# Editing a nanobody against a YhzD-like protein

The target was a YhzD-like protein from Salibacterium: MNKYIYSYHIISTDEKSRFGVPASSQEEADAGIREAIADIEFTEPEDVQSITFDSVIKETDNYFECEGCT

The starting nanobody, numbered sequentially rather than by an antibody scheme, was: QVQLVESGGGLVQAGGSLRLSCAVSGRTDSVINDGWFRQAPGKEREFVAGIKLRRGSTYVADSAKGRFTISRDNAKNSVYLQMDSLKPEDTALYYCAALEETLDDSTGGPVKNLYWGQGTQVTVSS

The two are predicted to dock like this:
Amino acid sequence: MNKYIYSYHIISTDEKSRFGVPASSQEEADAGIREAIADIEFTEPEDVQSITFDSVIKETDNYFECEGCT
Amino acid sequence: QVQLVESGGGLVQAGGSLRLSCAVSGRTDSVINDGWFRQAPGKEREFVAGIKLRRGSTYVADSAKGRFTISRDNAKNSVYLQMDSLKPEDTALYYCAALEETLDDSTGGPVKNLYWGQGTQVTVSS
Repeated sequence: MNKYIYSYHIISTDEKSRFGVPASSQEEADAGIREAIADIEFTEPEDVQSITFDSVIKETDNYFECEGCT
Repeated sequence: QVQLVESGGGLVQAGGSLRLSCAVSGRTDSVINDGWFRQAPGKEREFVAGIKLRRGSTYVADSAKGRFTISRDNAKNSVYLQMDSLKPEDTALYYCAALEETLDDSTGGPVKNLYWGQGTQVTVSS
């Protein structure tokens, strides 16, 4: 799978960051990204703002998959 | 890379307690968040508890609040989930997760990466 990188802003802490999510396509990554960021930041989806697609990393450059997760 | 090994799962009666451990190895100085998630059969994975390492802030899901406590031992690079007052609905495969932040992405600046353990089974009987 490719890794799709998104920029975002956490309102409660005023932090800006980037997160890469593995997905089969950018459309699939777009659908899941808000909840994925909320999970890794330990916050609610409404606290995650300004989610913007940044870039994609090809499978051969950064292949990693979690067993037993989505 | 970052590697995670969970332990401490098992079978326990309702009202009982378990302590899960997650040993984190590899690029551990890059890890900024540690957390626990769980997945019961036929359900989606859900957040249970997490800790942000820079400030030590802890977070617990509403379903576990008041019953589960997350803690970290920085010297051992380990995170613990103390589970008290266990209920049958807590039965699930429990995963440790670690969030790494790296600085060397060619497209600019830091990027966060999520790593998972293999999971440890917790079964709560009535």

All structures here were computed, so every effect on binding is a prediction rather than a measurement.

1. The first candidate combined N33→Q and D34→G in CDR1. N33 had hydrogen-bonded to the backbone of target I40 and rested against target F42, which D34 only grazed. Following these edits, predicted binding was weaker, with no reliable placement on the target. Glutamine's extra length may have spoiled the hydrogen bond, though the glycine could also have been responsible.

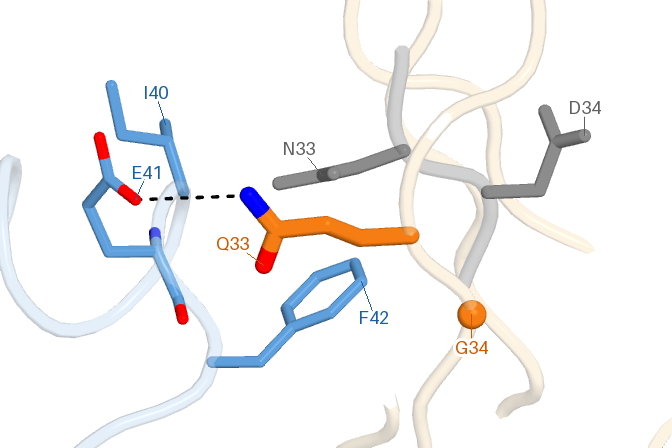
N33→Q and D34→G near target I40, E41 and F42, with old side chains gray, new ones orange and target residues blue. Dashes in these pictures mark polar contacts in a single prediction; only those that persist from model to model count as bonds in the text.

2. The edit L114→Y replaced a CDR3 leucine that lay against target F19 and I40. The sequence containing it was predicted to bind far more loosely and had no dependable pose. A larger, rigid ring with a polar tip probably fitted poorly against this hydrophobic patch.

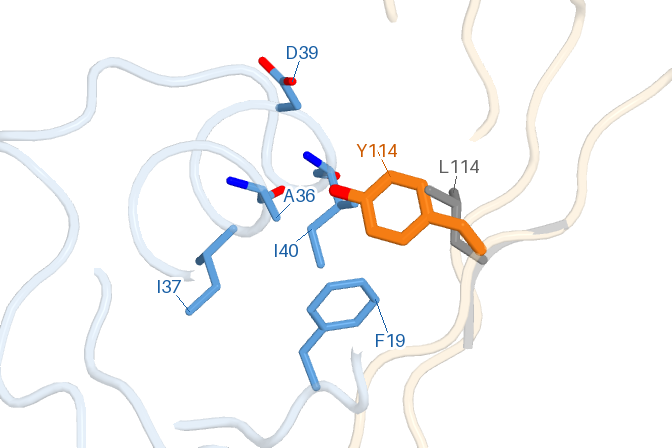
L114→Y, overlaid on the earlier pose, near target F19 and I40.

3. G50→W in CDR2 came with L99→I in CDR3. G50 had scarcely reached target F42, while L99 contacted target I40. If tested, this candidate was expected to come out about level with the running best, which was retained. W50 met F42 and I99 still met I40, but binder N33, K112 and L114 lost packing against target F42, S17 and I40, respectively. Gains and losses may have cancelled.

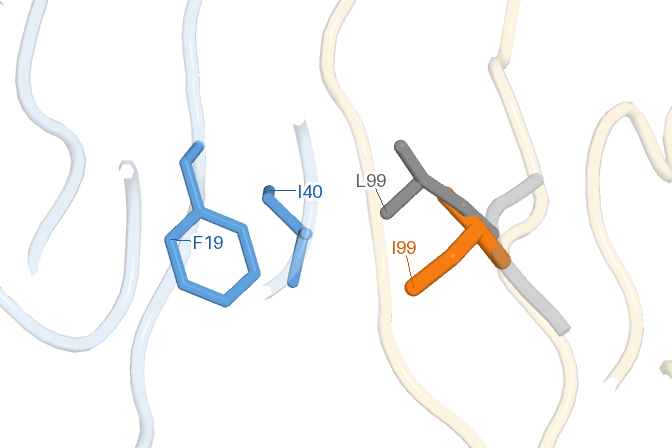
L99→I beside target F19 and I40.

4. Y59→G removed a CDR2 ring that leaned on target F42, and D105→G changed a CDR3 residue with no stable contact. The binder ended up binding worse in the prediction, and its position was uncertain. Loss of aromatic packing was a plausible cause, although either glycine could have loosened the backbone.

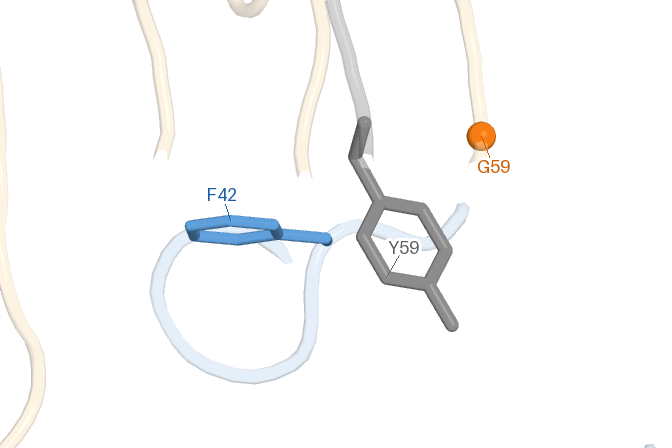
Y59→G beside target F42.

5. G50→F, made alone, put a ring where glycine had just brushed target F42. Its predicted effect on binding was unfavorable, and no convincing pose emerged. The contacts did not explain why phenylalanine failed where the larger tryptophan, accompanied by L99→I, had been tolerated.

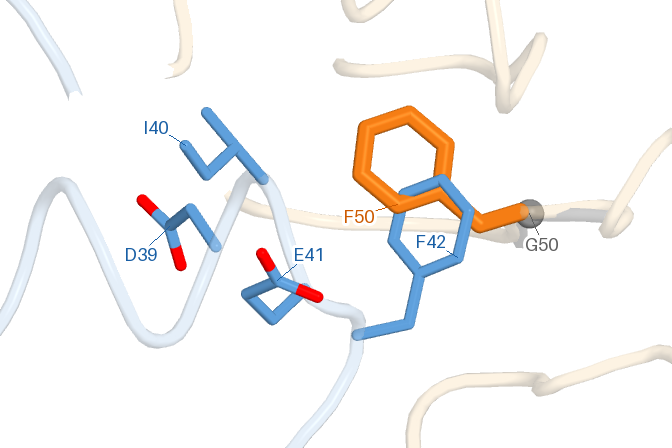
G50→F, overlaid on the earlier pose, near target I40, E41 and F42.

6. This candidate joined D34→I, G50→F and P110→R. D34 and G50 had lightly touched target F42, and CDR3's P110 had grazed target R18. The computed verdict was strongly destabilizing for binding, with no settled pose. G50→F had already been unfavorable alone, and the other edits apparently added to the harm.

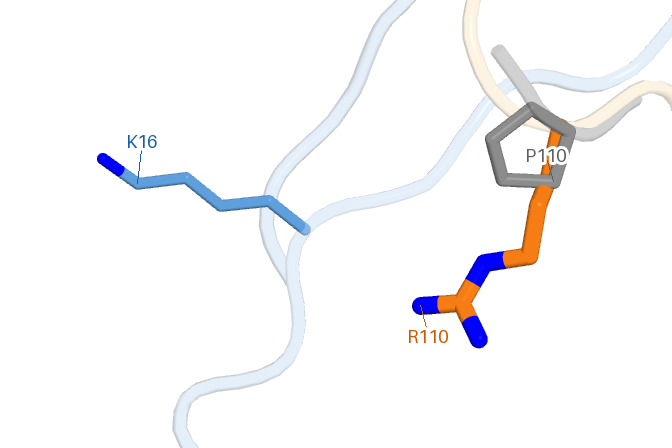
P110→R, overlaid on the earlier pose, near target K16.

7. R55→I replaced a CDR2 arginine that had no lasting target contact. Following this edit, the binder was predicted to bind more strongly, and it became the running best. I55 packed against T13 in a target helix, while binder K112 lost its packing on target S17. The compact, nonpolar side chain probably suited threonine's methyl group better than a flexible, charged one.

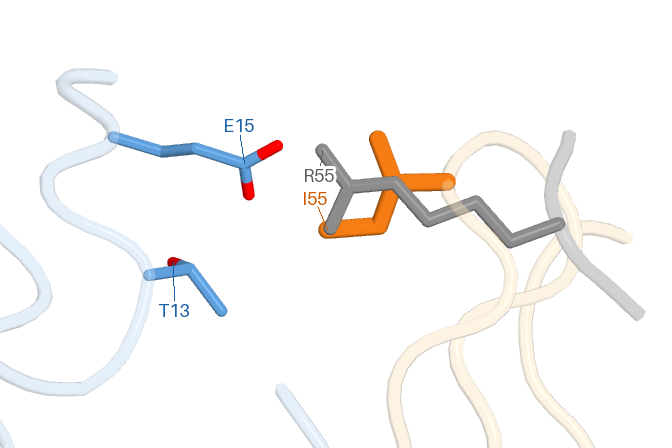
R55→I beside target T13 and E15.

8. Y59→S was paired with S106→D in CDR3. In the running best, Y59 lay against target S12, T43, E44 and D47 and hydrogen-bonded to E44, while S106 had no steady partner. The sequence containing both edits bound more loosely in the prediction and could not be placed reliably. Serine kept a hydroxyl but probably lacked the reach and surface of tyrosine; the added negative charge may also have mattered.

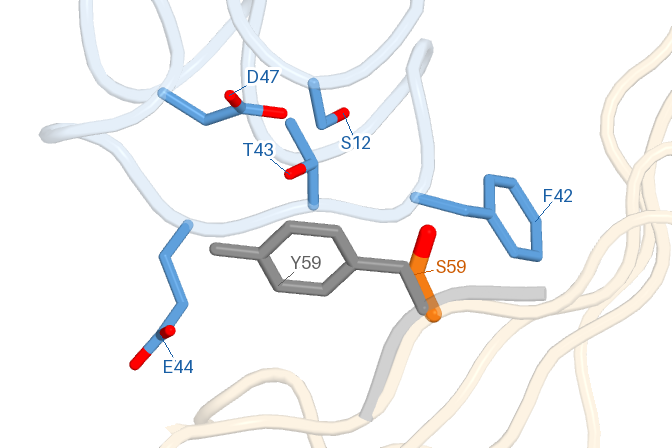
Y59→S, overlaid on the earlier pose, near target S12, T43, E44 and D47.

9. D34→R came with K112→G and N113→H in CDR3. D34 had grazed target F42, K112 had hydrogen-bonded to target Y8 and contacted target F19, and N113 had no stable contact. If tested, this candidate was expected to come out ahead of the running best, so all three edits were kept. R34 still only grazed F42, and neither G112 nor H113 held the target, but the pose shifted and binder K52 gained packing against target E41. Reversing the charge at 34 may have suited this acidic surface, though no edit could be credited separately.

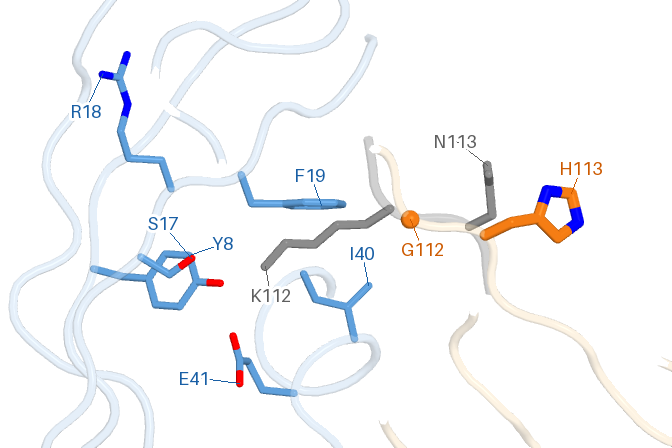
K112→G and N113→H near target Y8, R18 and F19.

10. I55→G removed the side chain resting on target T13. The binder ended up with worse predicted binding, so isoleucine stayed. The T13 contact vanished and the pose moved, bringing binder L114 against target D39 and I40. Those gains evidently did not compensate, supporting the inference that packing at 55 mattered beyond simply removing arginine.

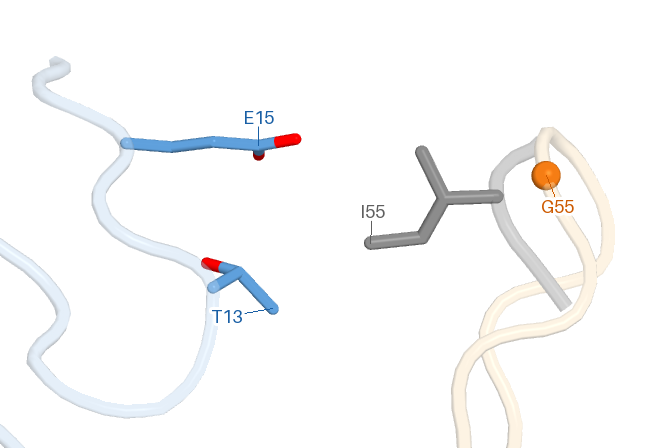
I55→G beside target T13 and E15.

11. R34→I, K52→Y and L99→Y were made together. R34 had brushed target F42, CDR2's K52 had formed salt bridges with target E15 and E41, and L99 had contacted target I40. The predicted effect was strongly unfavorable, leaving no credible pose. Removing two positive charges near an acidic surface was a likely cost, and tyrosine at 99 may have crowded I40.

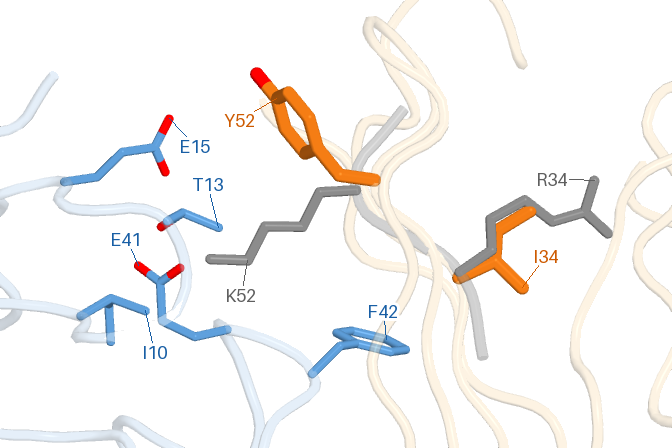
K52→Y and R34→I, overlaid on the earlier pose, near target E15, E41 and F42.

12. N33→W accompanied P110→L and V111→N in CDR3. N33 had engaged target F42 and the backbone of target I40, P110 now rested on target T70, and V111 had no steady contact. The modelled verdict was severely destabilizing for binding, and placement was unreliable. Tryptophan could hardly have copied asparagine's close hydrogen bond, and losing proline may have relaxed the loop.

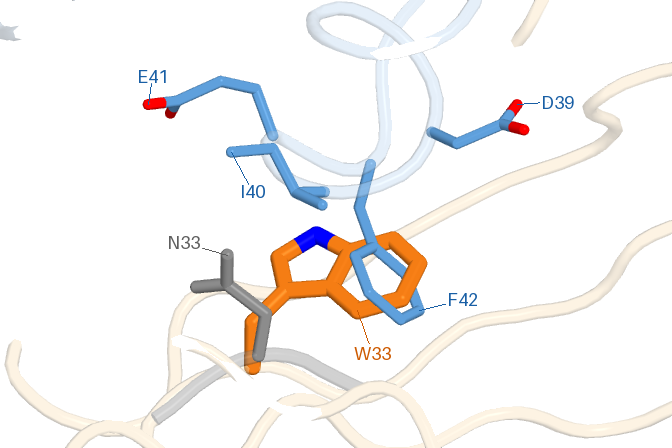
N33→W, overlaid on the earlier pose, near target I40 and F42.

13. This candidate carried N33→V, T107→L and L114→V. N33 had bonded to the backbone of target I40, CDR3's T107 had contacted target Y63, and both N33 and L114 had touched target F42. Following these edits, predicted binding was much weaker, without a dependable pose. Valine's side chain could not hydrogen-bond at 33 and may have been too short at 114, but the individual effects were unresolved.

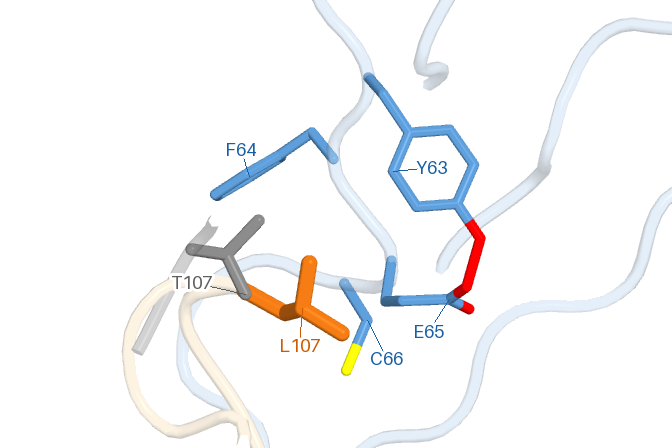
T107→L, overlaid on the earlier pose, near target Y63.

14. N33→E was combined with A97→H in CDR3. Both original residues had lain against target F42, with N33 also bonding to the backbone of target I40. The sequence containing them was predicted to bind far more loosely and found no consistent position. Glutamate may have been repelled by target D39 and E41, while histidine may have crowded F42.

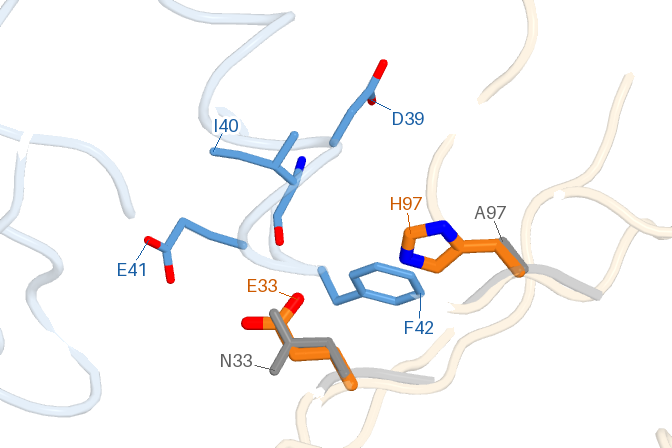
N33→E and A97→H, overlaid on the earlier pose, near target D39, I40, E41 and F42.

15. G109→R and G112→T replaced two CDR3 glycines, neither in steady contact with the target. If tested, this candidate was expected to outperform the running best, and both edits were carried forward. R109 found no stable partner, and T112 only skimmed target F19. These contacts explained little; a stiffer loop or the added positive charge might have helped.

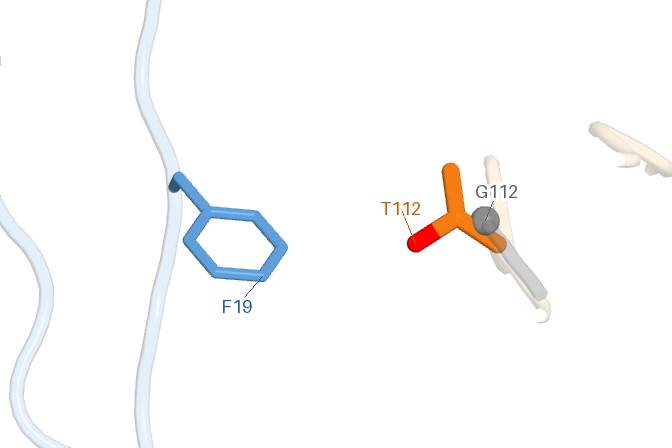
G112→T beside target F19.

16. G50→N, I55→H and D104→G came together. I55 had packed against target T13, while G50 and CDR3's D104 had grazed target F42 and E67, respectively. The binder ended up binding far worse in the prediction, with no trustworthy pose. Polar histidine may have matched T13 poorly, though the other edits could have contributed.

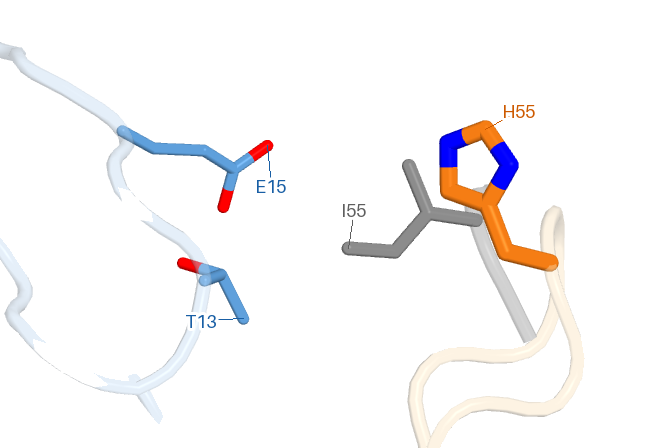
I55→H, overlaid on the earlier pose, near target T13 and E15.

17. K52→R was paired with G108→N in CDR3. K52 had bridged target E15 and E41, while G108 had no lasting contact. The predicted effect on binding was sharply unfavorable. R52 instead hydrogen-bonded to target S12 and formed a salt bridge with target D47, N108 remained unengaged, and binder E44 came near the like-charged target E35. Positive charge alone apparently was not enough: lysine's geometry may have mattered, although G108→N could have altered the loop.

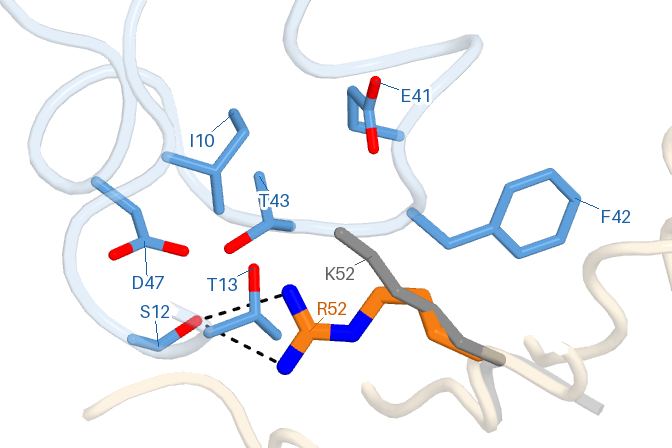
K52→R near target S12, E41 and D47.

18. K52→Y, I55→N and D104→Y replaced the lysine bridging target E15 and E41, the isoleucine on target T13 and an aspartate brushing target E67. The computed verdict was strongly destabilizing for binding, and the pose was uncertain. Giving up both salt bridges and nonpolar packing probably deprived CDR2 of much of its grip.

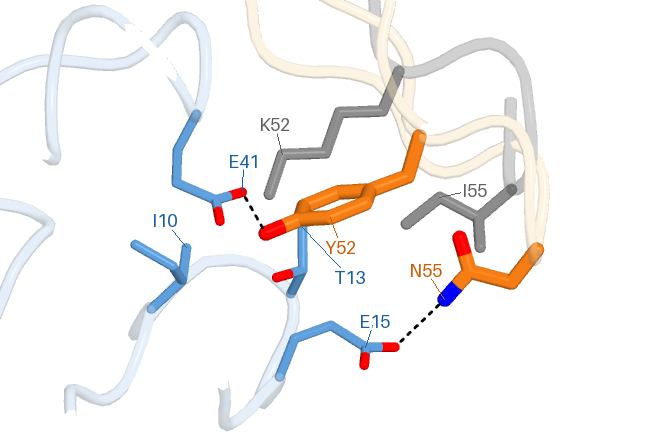
K52→Y and I55→N near target T13, E15 and E41.

19. This candidate combined G50→W, Y59→R and L114→Y. G50 had grazed target F42, L114 had packed against it, and Y59 had spanned target S12, T43, E44 and D47. Following these edits, predicted binding was far weaker, with no reliable placement. L114→Y had been damaging alone on the starting design, and arginine may have replaced Y59's ring poorly despite the nearby acids.

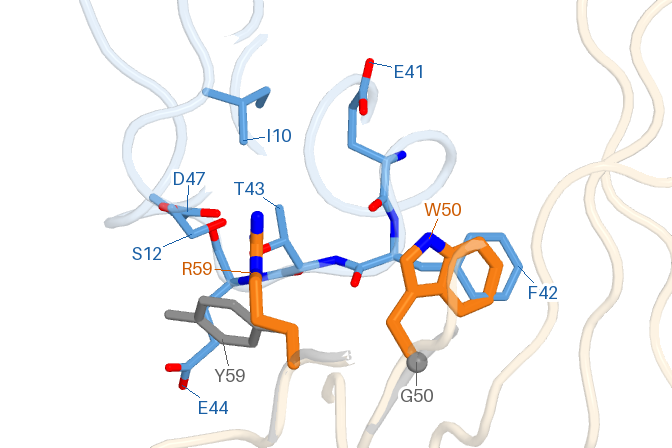
Y59→R and G50→W, overlaid on the earlier pose, near target F42, T43, E44 and D47.

The best design overall was candidate 15, which differed from the start by D34→R, R55→I, G109→R, K112→T and N113→H. It was predicted to bind far better than the starting nanobody, with moderate confidence in its interface.

Its sequence was: QVQLVESGGGLVQAGGSLRLSCAVSGRTDSVINRGWFRQAPGKEREFVAGIKLRIGSTYVADSAKGRFTISRDNAKNSVYLQMDSLKPEDTALYYCAALEETLDDSTGRPVTHLYWGQGTQVTVSS

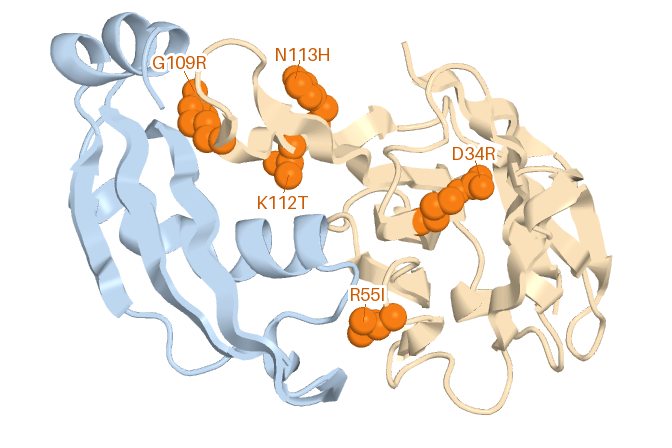
The final complex, with the target pale blue, the binder pale orange and side chains differing from the start as orange spheres.

The predictions favored a binder that surrounded the target's loop residue F42, using aromatic framework residues F37 and F47, small A97, and aliphatic L99 and L114. Around this center, they favored asparagine at 33 to bond to the backbone of target I40, lysine at 52 to pair with target E15 and E41, and tyrosine at 59 to cover target S12, T43, E44 and D47. Binder R45 added a salt bridge to target D39, and the retained arginines at 34 and 109 may have complemented the target's acidity. The clearest isolated gain came from nonpolar isoleucine at 55, against target T13.

The predictions argued directly against tyrosine at 114, phenylalanine at 50 and glycine at 55. Every candidate that replaced N33, K52 or Y59 also fared worse, always with accompanying edits, so the cautious course was to preserve all three and avoid adding bulk around target F42.